# Tuning a Helical Minibinder Against a Sigma-70 Family Factor

The target was a sigma-70 family RNA polymerase sigma factor from Bacteroidota: MTLFAAKKAKDLTDSELISLYLRDQNTVYFTHLYQRYKGKVFAKCISMLADEGLARDATQDIFIKILLNLSKFTEQSSFSTWVYSITYNYCIDMIRRKKKMPLIFTEDVGKVSREADVEIPDSVLLEMKQERLEKVLEKLPPGDKAILMMKYIDDLQIRDIGDILDKSESAIKMQIMRAKQRAQAIYDEMYAGDPIESAGAEDLKVRREADDSDEEHRNDN

The starting design was an 88-residue minibinder: MSRRRDDDEDFAEFLKKFKKLYSKVQKARAKGKDDDDIDELEDELIKLIKKMFRRGFGGGGSNSDDDMALLLFYADRAIAEYRRRQRR

Here is the predicted structure of the unmutated complex.
């Protein structure tokens, strides 16, 4: 009679699956890790590479790298953070090899430099509708896109992003600040006729016409 | 080399090549070798794993999640064999 109550592998935590895999070398434990992360990794690759074929190739290589390096994973960060680190670094390298990263930067990103001292609050990005945020992210330089996705879509903390990118928290904070400024500038160019985000009006937009409320004698169009 | 004998670079031959490269990666990391050297060895490992995957399908190159599972199975079995007793 067996002496243990076997947890189903799908109910184990990532740490438990990794420990069991490294101890027993039983493929089922890595298969469950793969099943948990395959969609997330592929979606990230699609978001960063904007090419299904490249994303599929990247996803293959990323999971091979995860498997080859799984014994090196330490609990200094969560497994998801570690997977993201491998994914991000691979995709950035692939973009650089395809020379798409230099062509994505526009010279007018420099216009954001005049606004570099302006702190863009997180709420501006968080209140964007997801569809608009995604469109703005597609116009950003790949590094800026990735760091904003880490912070605001994947909800990573600054220290986790630092672990992923192997950079100090202060460097990450600065990169996020600049990425937000560029994102705001892109948003303003794309949606200038819809200042939904300017002042929390997203929630208090009582239908503009309450114009009669103000007033409006001033505006309406 | 067309008959299936070259296609008989089977899992055993793949494992032999994999063990050599994987051992080099692990030793290079233990010695603190340069990341570029380690990356080259890992790239060779990835090529080797993908080559075995292509031979496993013989000319498929089809799709998708089932292909990924098989690819990772080959890689996983190779690591398992290395860790089992190749060094004991």
């Amino acid at each position: 009679m067996t002496l243990f109550a076997a947890k189903k592998a799908k109910d184990l935590t990532d740490s438990e699956l990794i420990s069991l895999y490294l101890r027993d070398q039983n493929t089922v434990y890595f298969t469950h890790l793969y099943q948990r992360y395959k969609g997330k990794v592929f979606a990230k690759c699609i978001s960063m590479l904007a090419d299904e074929g490249l994303a599929r190739d990247a996803t293959q290589d990323i999971f091979i790298k995860i498997l080859l390096n799984l014994s090196k994973f330490t609990e200094q960060s969560s497994f998801s953070t570690w997977v993201y680190s491998i994914t991000y670094n691979y995709c950035i390298d692939m973009i650089r090899r395809k020379k798409k990263m230099p062509l994505i930067f526009t010279e007018d990103v420099g216009k954001v430099s005049r606004e570099a001292d302006v702190e863009i609050p997180d709420s501006v990005l968080l209140e964007m509708k997801q569809e608009r945020l995604e469109k703005v992210l597609e116009k950003l330089p790949p590094g800026d896109k990735a760091i904003l996705m880490m912070k605001y879509i994947d909800d990573l903390q600054i220290r986790d992003i630092g672990d992923i990118l192997d950079k100090s928290e202060s460097a990450i904070k600065m990169q996020i600040m600049r990425a937000k400024q560029r994102a705001q500038a892109i948003y303003d160019e794309m949606y200038a006729g819809d200042p939904i985000e300017s002042a929390g009006a997203e929630d208090l937009k009582v239908r503009r016409e309450a114009d009669d409320s103000d007033e409006e004698h001033r505006n309406d169009n | 080399m067309s008959r299936r004998r070259d296609d008989d670079e089977d899992f055993a031959e793949f494992l032999k090549k994999f063990k050599k490269l994987y051992s080099k990666v692990q030793k290079a990391r233990a010695k603190g070798k340069d990341d570029d050297d380690i990356d080259e060895l890992e790239d060779e490992l990835i090529k080797l794993i993908k080559k075995m995957f292509r031979r496993g399908f013989g000319g498929g190159g089809s799709n998708s999640d089932d292909d990924m599972a098989l690819l990772l199975f080959y890689a996983d079995r190779a690591i398992a064999e290395y860790r089992r007793r190749q060094r004991r």

The site was largely helical. It included the target's nonpolar Phe30, Phe63, Ile64, Leu67 and Leu68, along with polar and charged residues such as Tyr21, Gln25, Thr27, Lys38, Asp61 and Lys65. All structures and binding effects here were computed rather than measured, and may be mistaken.

Each mutant carried a single replacement in the binder and was compared with the parent sequence, meaning the best design up to that point.

## 1. Leu71Phe

Leu71, in the binder's third helix, packed against the target's Gln60 and Ile64. With phenylalanine there, predicted binding was much weaker, and no reliable binding arrangement emerged. The larger, rigid ring may not have fitted the space that leucine occupied.

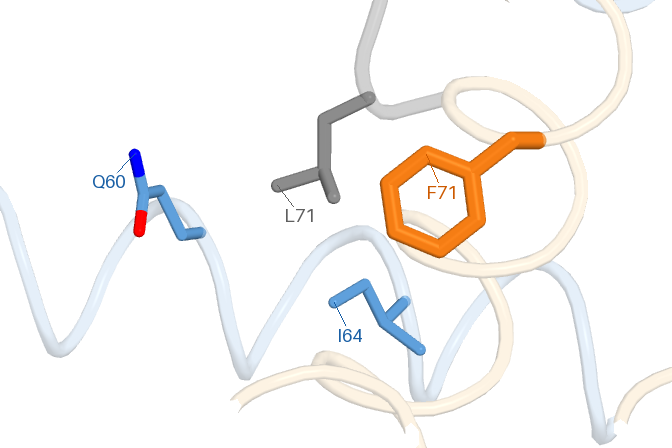
Leu71Phe overlaid on the parent's pose near target Gln60 and Ile64, with the old side chain gray, the new one orange and target residues blue. Each close-up shows one of several predicted models, with close polar atoms joined by dashes; the discussion ignores those that don't recur across predictions.

## 2. Ala75Ser

One turn further along, the binder's Ala75 only grazed target Leu67. Serine weakened predicted binding sharply and left the binder's placement uncertain. A hydroxyl is probably costly to bury in such nonpolar surroundings, and serine also supports a helix less well than alanine.

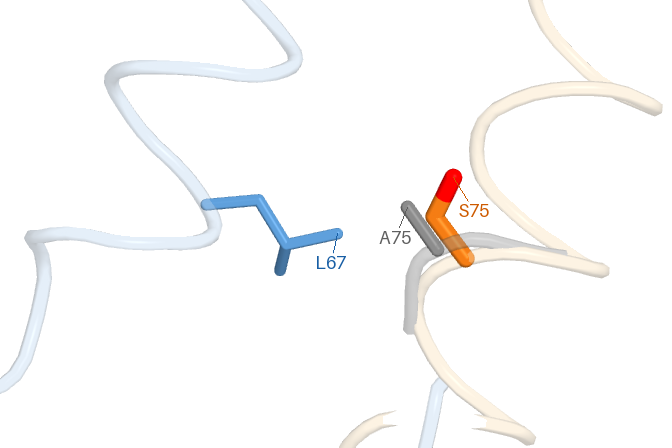
Ala75Ser beside target Leu67.

## 3. Ala80Asp

Ala80, also in the binder's third helix, made slight contact with target Gln25. Predicted binding was about the same with aspartate. The new side chain likewise only brushed Gln25, suggesting that this position could accept a charge without profiting from it.

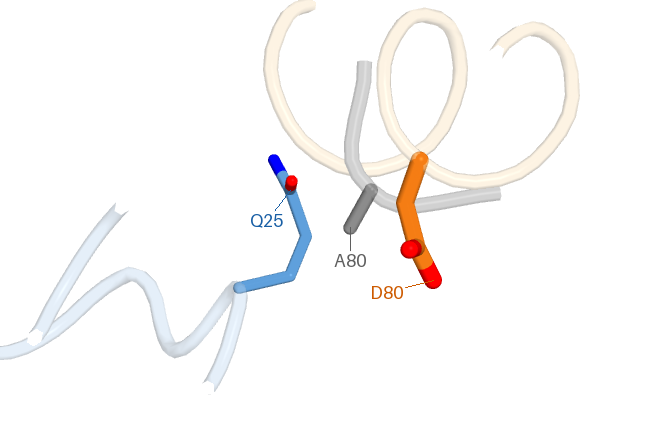
Ala80Asp beside target Gln25.

## 4. Glu42Lys

In the binder's second helix, Glu42 formed a salt bridge with target Lys65 and a hydrogen bond with target Asn69. Reversing its charge made predicted binding far weaker. The complex could not be modelled with confidence, plausibly because the new lysine and Lys65 repelled each other.

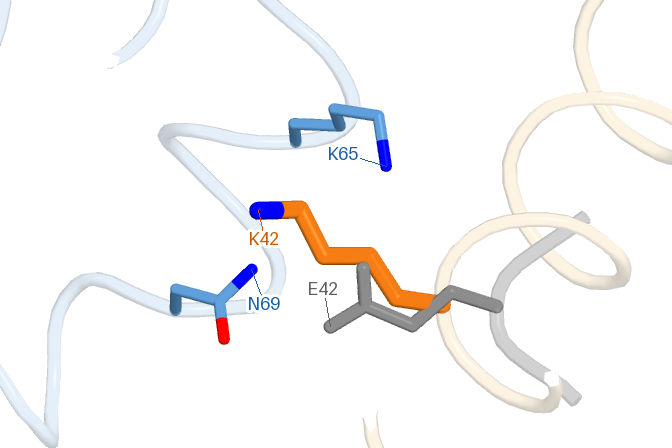
Glu42Lys overlaid on the parent's pose, with target Lys65 and Asn69.

## 5. Met68Lys

Met68 of the binder's third helix lay against the target's Tyr34, Gln60 and Phe63. The lysine mutant showed much weaker predicted binding and no dependable pose. Lysine resembles methionine in length and flexibility, but its charged tip would probably have had to shed water to sit among these side chains.

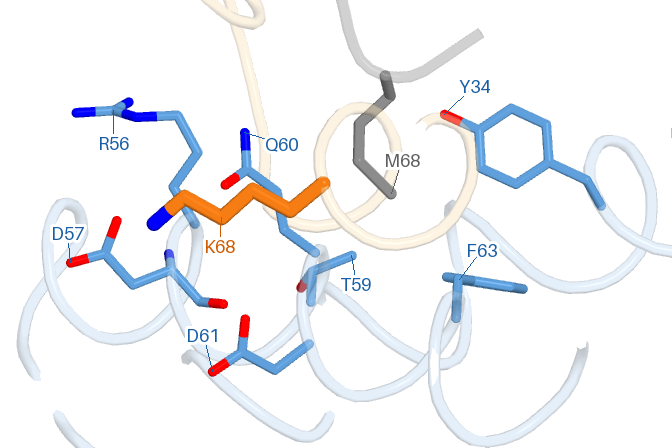
Met68Lys overlaid on the parent's pose, with target residues including Tyr34, Gln60 and Phe63.

## 6. Phe18Leu

Phe18, in the binder's first helix, rested on target Leu68. Leucine left predicted binding essentially unchanged, although it made no consistent target contact. Elsewhere, binder Asp65 gained a hydrogen bond to target Tyr34, while binder Leu72 lost its packing on that tyrosine and binder Asp76 its hydrogen bond to target Thr27. The ring at position 18 appeared dispensable.

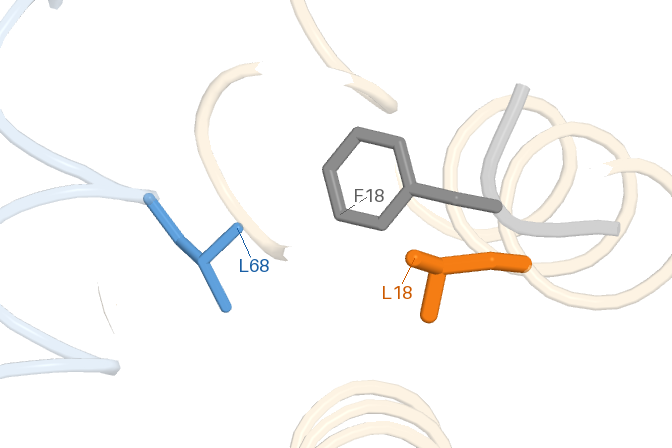
Phe18Leu near target Leu68.

## 7. Tyr22Leu

Tyr22, a turn along the same binder helix, also packed on target Leu68. Here leucine gave far weaker predicted binding, and the binder found no convincing position. A shorter, nonaromatic side chain may have failed to cover Leu68 as tyrosine did.

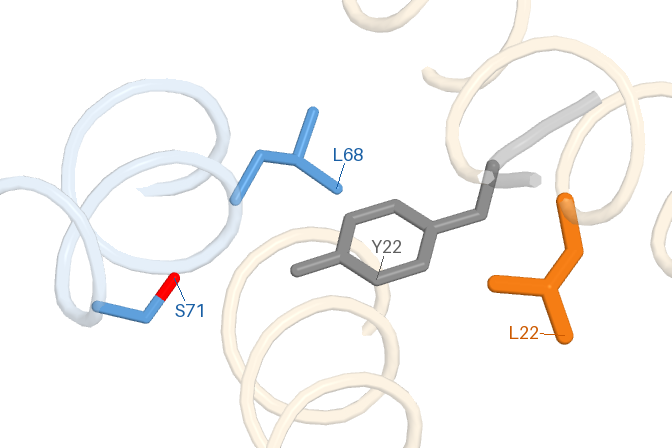
Tyr22Leu overlaid on the parent's pose, with target Leu68 and Ser71.

## 8. Leu72Lys

From the binder's third helix, Leu72 nestled against the target's Phe30, Tyr34 and Phe63. Predicted binding became much weaker with lysine, and no trustworthy complex resulted. As at binder position 68, the likely problem was a charge pushed into an aromatic patch.

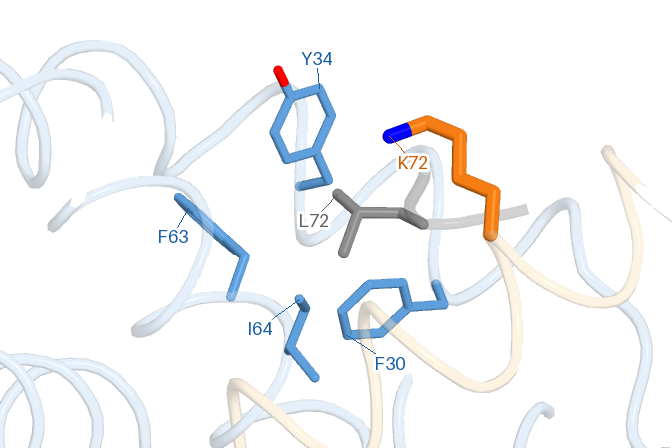
Leu72Lys overlaid on the parent's pose, with target Phe30, Tyr34, Phe63 and Ile64.

## 9. Ile46Ala

Ile46, in the binder's second helix, packed on the target's Ile64 and Lys65. Trimming it to alanine gave weaker predicted binding and an uncertain pose. A lone methyl group probably left a gap where isoleucine had filled the interface.

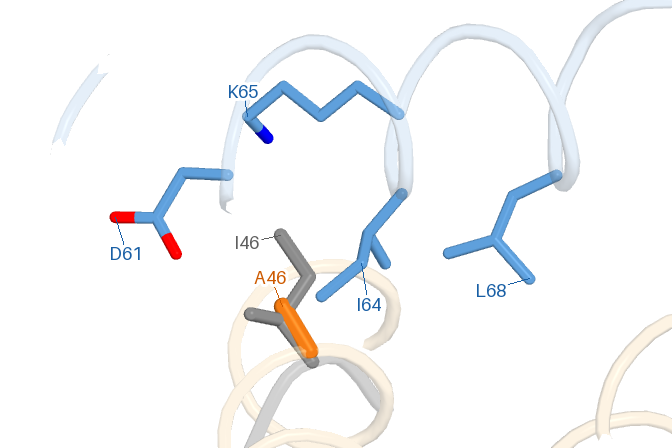
Ile46Ala with target Asp61, Ile64, Lys65 and Leu68.

## 10. Tyr22Ile

This mutant returned to binder Tyr22, which lay against target Leu68. With isoleucine, predicted binding was weaker, though the drop was smaller than with leucine. Ile22 made only glancing contact with Leu68. Together, these replacements suggested that hydrophobicity alone could not stand in for tyrosine's reach, ring or hydroxyl.

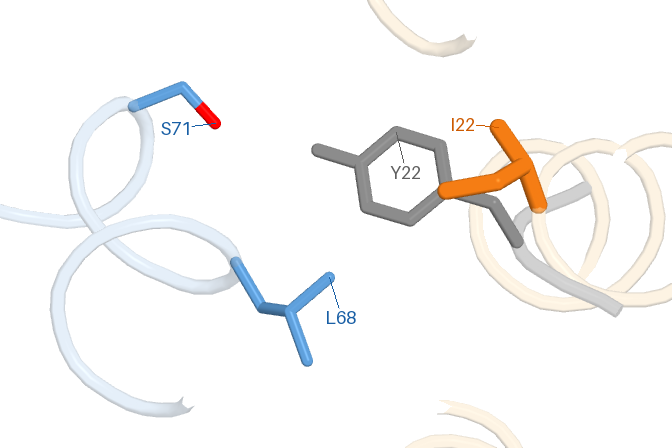
Tyr22Ile with target Leu68 and Ser71.

## 11. Ala80Gln

Binder Ala80, at the fringe of target Gln25, was next replaced with glutamine. Predicted binding was stronger, and this mutant became the parent sequence. Gln80 packed against Gln25, and binder Asn63 gained a hydrogen bond to target Gln60. The longer, neutral side chain apparently spanned a distance that neither alanine nor aspartate could.

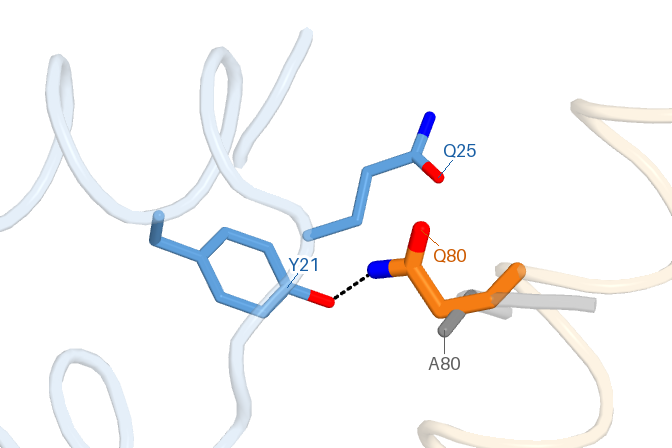
Ala80Gln with target Tyr21 and Gln25.

## 12. Ala75Trp

The binder's Ala75, which skimmed target Leu67, was exchanged for the largest side chain. The result was weaker predicted binding. Trp75 packed on target Leu67 and Leu68 and hydrogen-bonded to target Tyr21, but the binder shifted.

New hydrogen bonds formed with target Arg56 and the backbone of target Leu68. Meanwhile, binder Lys50, Asn63 and Leu72 lost their contacts with target Ile64, Gln60 and Tyr34, respectively. Making room for the ring seemingly cost more than the new contacts returned.

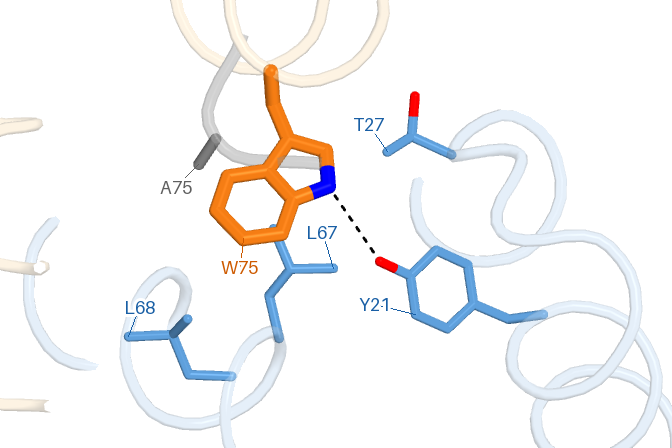
Ala75Trp with target Tyr21, Thr27, Leu67 and Leu68.

## 13. Arg87Lys

Arg87, near the end of the binder's third helix, had no persistent contact with the target. Lysine made little difference to predicted binding. It too stayed clear of the target, which probably explained the tolerance, although the hydrogen bond from binder Asn63 to target Gln60 disappeared.

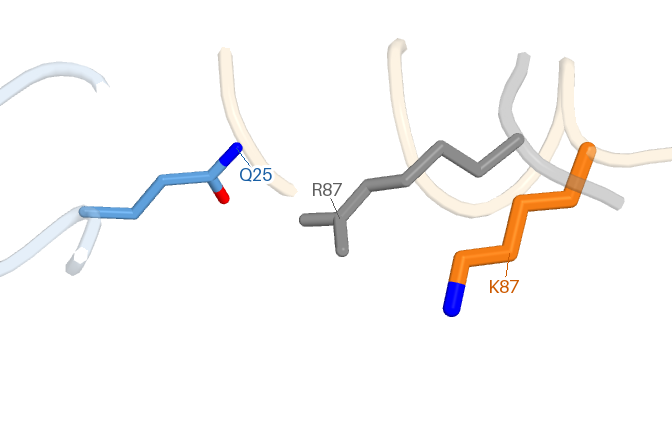
Arg87Lys with target Gln25.

## 14. Phe73Glu

Phe73, in the binder's third helix, packed against target Thr27. Glutamate made predicted binding much stronger, and the mutant, which retained Gln80, became the new parent sequence.

Glu73 only brushed Thr27, and binder Ile49 no longer packed on target Ile64, so the contacts did not explain the gain. One possibility is that a water-friendly side chain suited this polar edge better than a hydrophobic ring.

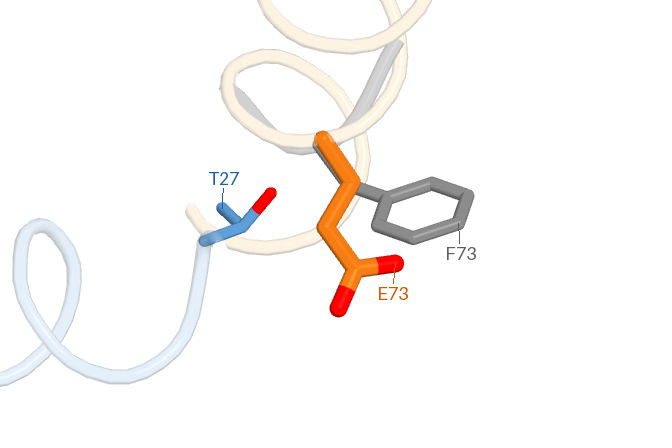
Phe73Glu beside target Thr27.

## 15. Ser62Val

Ser62 lay in the loop before the binder's third helix and made no lasting target contact. Predicted binding held roughly level with valine. Val62 packed on target Gln60 and formed a backbone hydrogen bond to it, but contacts from a glycine-rich, presumably flexible loop may have been worth little.

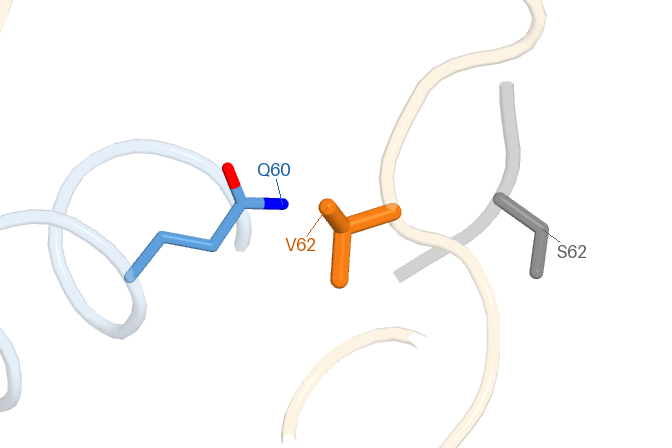
Ser62Val near target Gln60, with the parent binder overlaid on the mutant's pose.

## 16. Ala75Leu

Leucine was now placed at binder position 75, where alanine lightly touched target Leu67. Predicted binding was about the same. Leu75 packed on the target's Ile64, Leu67 and Leu68, and binder Leu71 gained contact with target Gln60. However, binder Ile46 lost its packing on target Asp61, and binder Leu72 on target Ile64. A medium nonpolar side chain seemed to fit, but largely traded some contacts for others.

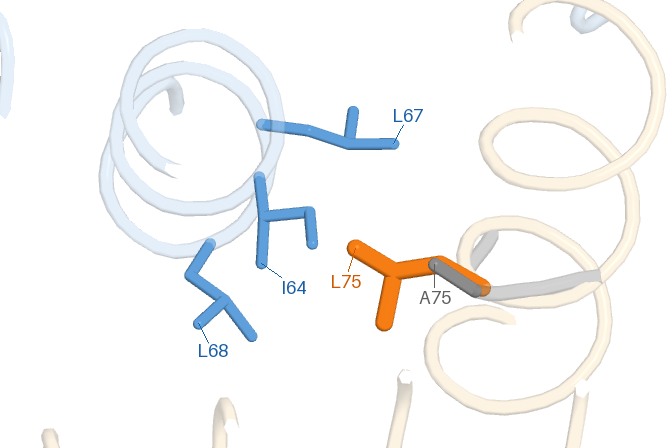
Ala75Leu with target Ile64, Leu67 and Leu68.

## 17. Glu42Ile

Binder Glu42, the partner of target Lys65 and Asn69, was replaced with isoleucine. There was no clear change in predicted binding. Ile42 packed on target Lys65 and Leu68, while binder Leu71 and Arg83 gained packing on target Gln60 and Gln25, respectively. Binder Tyr22 lost its hydrogen bond to the backbone of target Leu68, and binder Asp39 no longer sat near the like-charged target Asp93.

Nonpolar packing could apparently substitute for the salt bridge. This suggested that the earlier lysine mutant had suffered mainly from its positive charge.

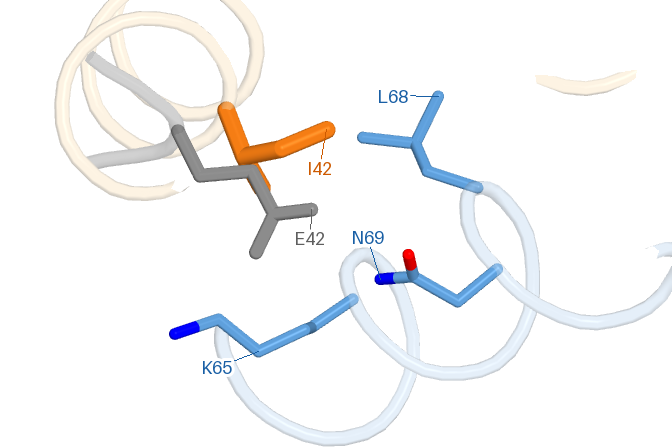
Glu42Ile with target Lys65, Leu68 and Asn69.

## 18. Ile49Tyr

In this parent sequence, Ile49 of the binder's second helix made only marginal contact with target Ile64. Tyrosine led to much weaker predicted binding, with no credible docking position. The bulky ring may have crowded the interface or disturbed the packing of the binder's own helices.

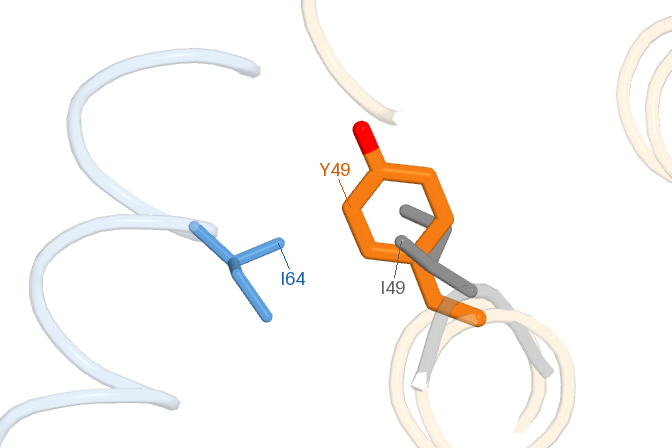
Ile49Tyr near target Ile64.

## The resulting design

The best design was mutant 14, which carried Ala80Gln and Phe73Glu: MSRRRDDDEDFAEFLKKFKKLYSKVQKARAKGKDDDDIDELEDELIKLIKKMFRRGFGGGGSNSDDDMALLLEYADRAIQEYRRRQRR

Its predicted binding was much stronger than that of the starting design, and its interface was modelled with confidence. In this complex, binder Gln80 packed on target Gln25 and also hydrogen-bonded to target Tyr21.

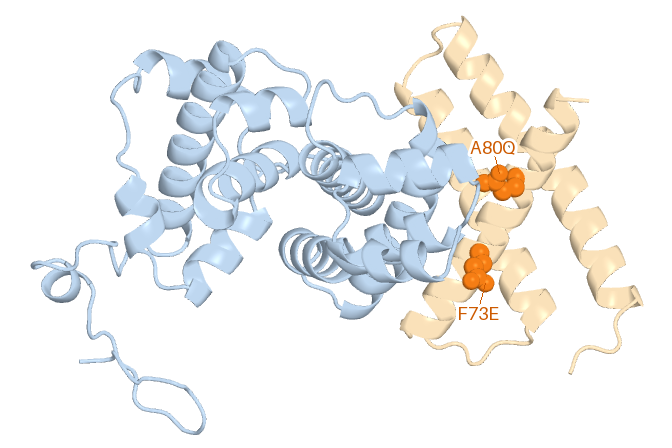
The final complex, with the target pale blue, the binder pale orange and the replaced side chains, Glu73 and Gln80, as orange spheres.

## What this target wants from a binder

The predictions favor a closely fitted nonpolar center. Binder Met68 and Leu72 covered the target's aromatic patch around Tyr34 and Phe63, where lysine should be avoided. Binder Ile46 and Leu71 covered target Ile64, and shrinking the former or enlarging the latter was unfavorable. Binder position 49 favored isoleucine over tyrosine, and position 75 favored alanine or leucine over serine or tryptophan. Against target Leu68, binder position 22 favored tyrosine over aliphatic side chains, whereas position 18 could do without its ring.

Around that center, the predictions favor glutamine at binder position 80 to reach target Gln25, and glutamate over phenylalanine at position 73. Binder position 42 can be acidic or nonpolar, but a positive charge facing target Lys65 is best avoided. The final model also paired binder Asp43 with target Lys65 and Arg97, binder Lys50 with target Asp61, binder Asp65 with target Lys38, and binder Asp76 with target Tyr21 and Thr27, though these binder positions were never varied. Throughout, predicted binding seemed to depend more on matching size and polarity to each spot than on adding contacts.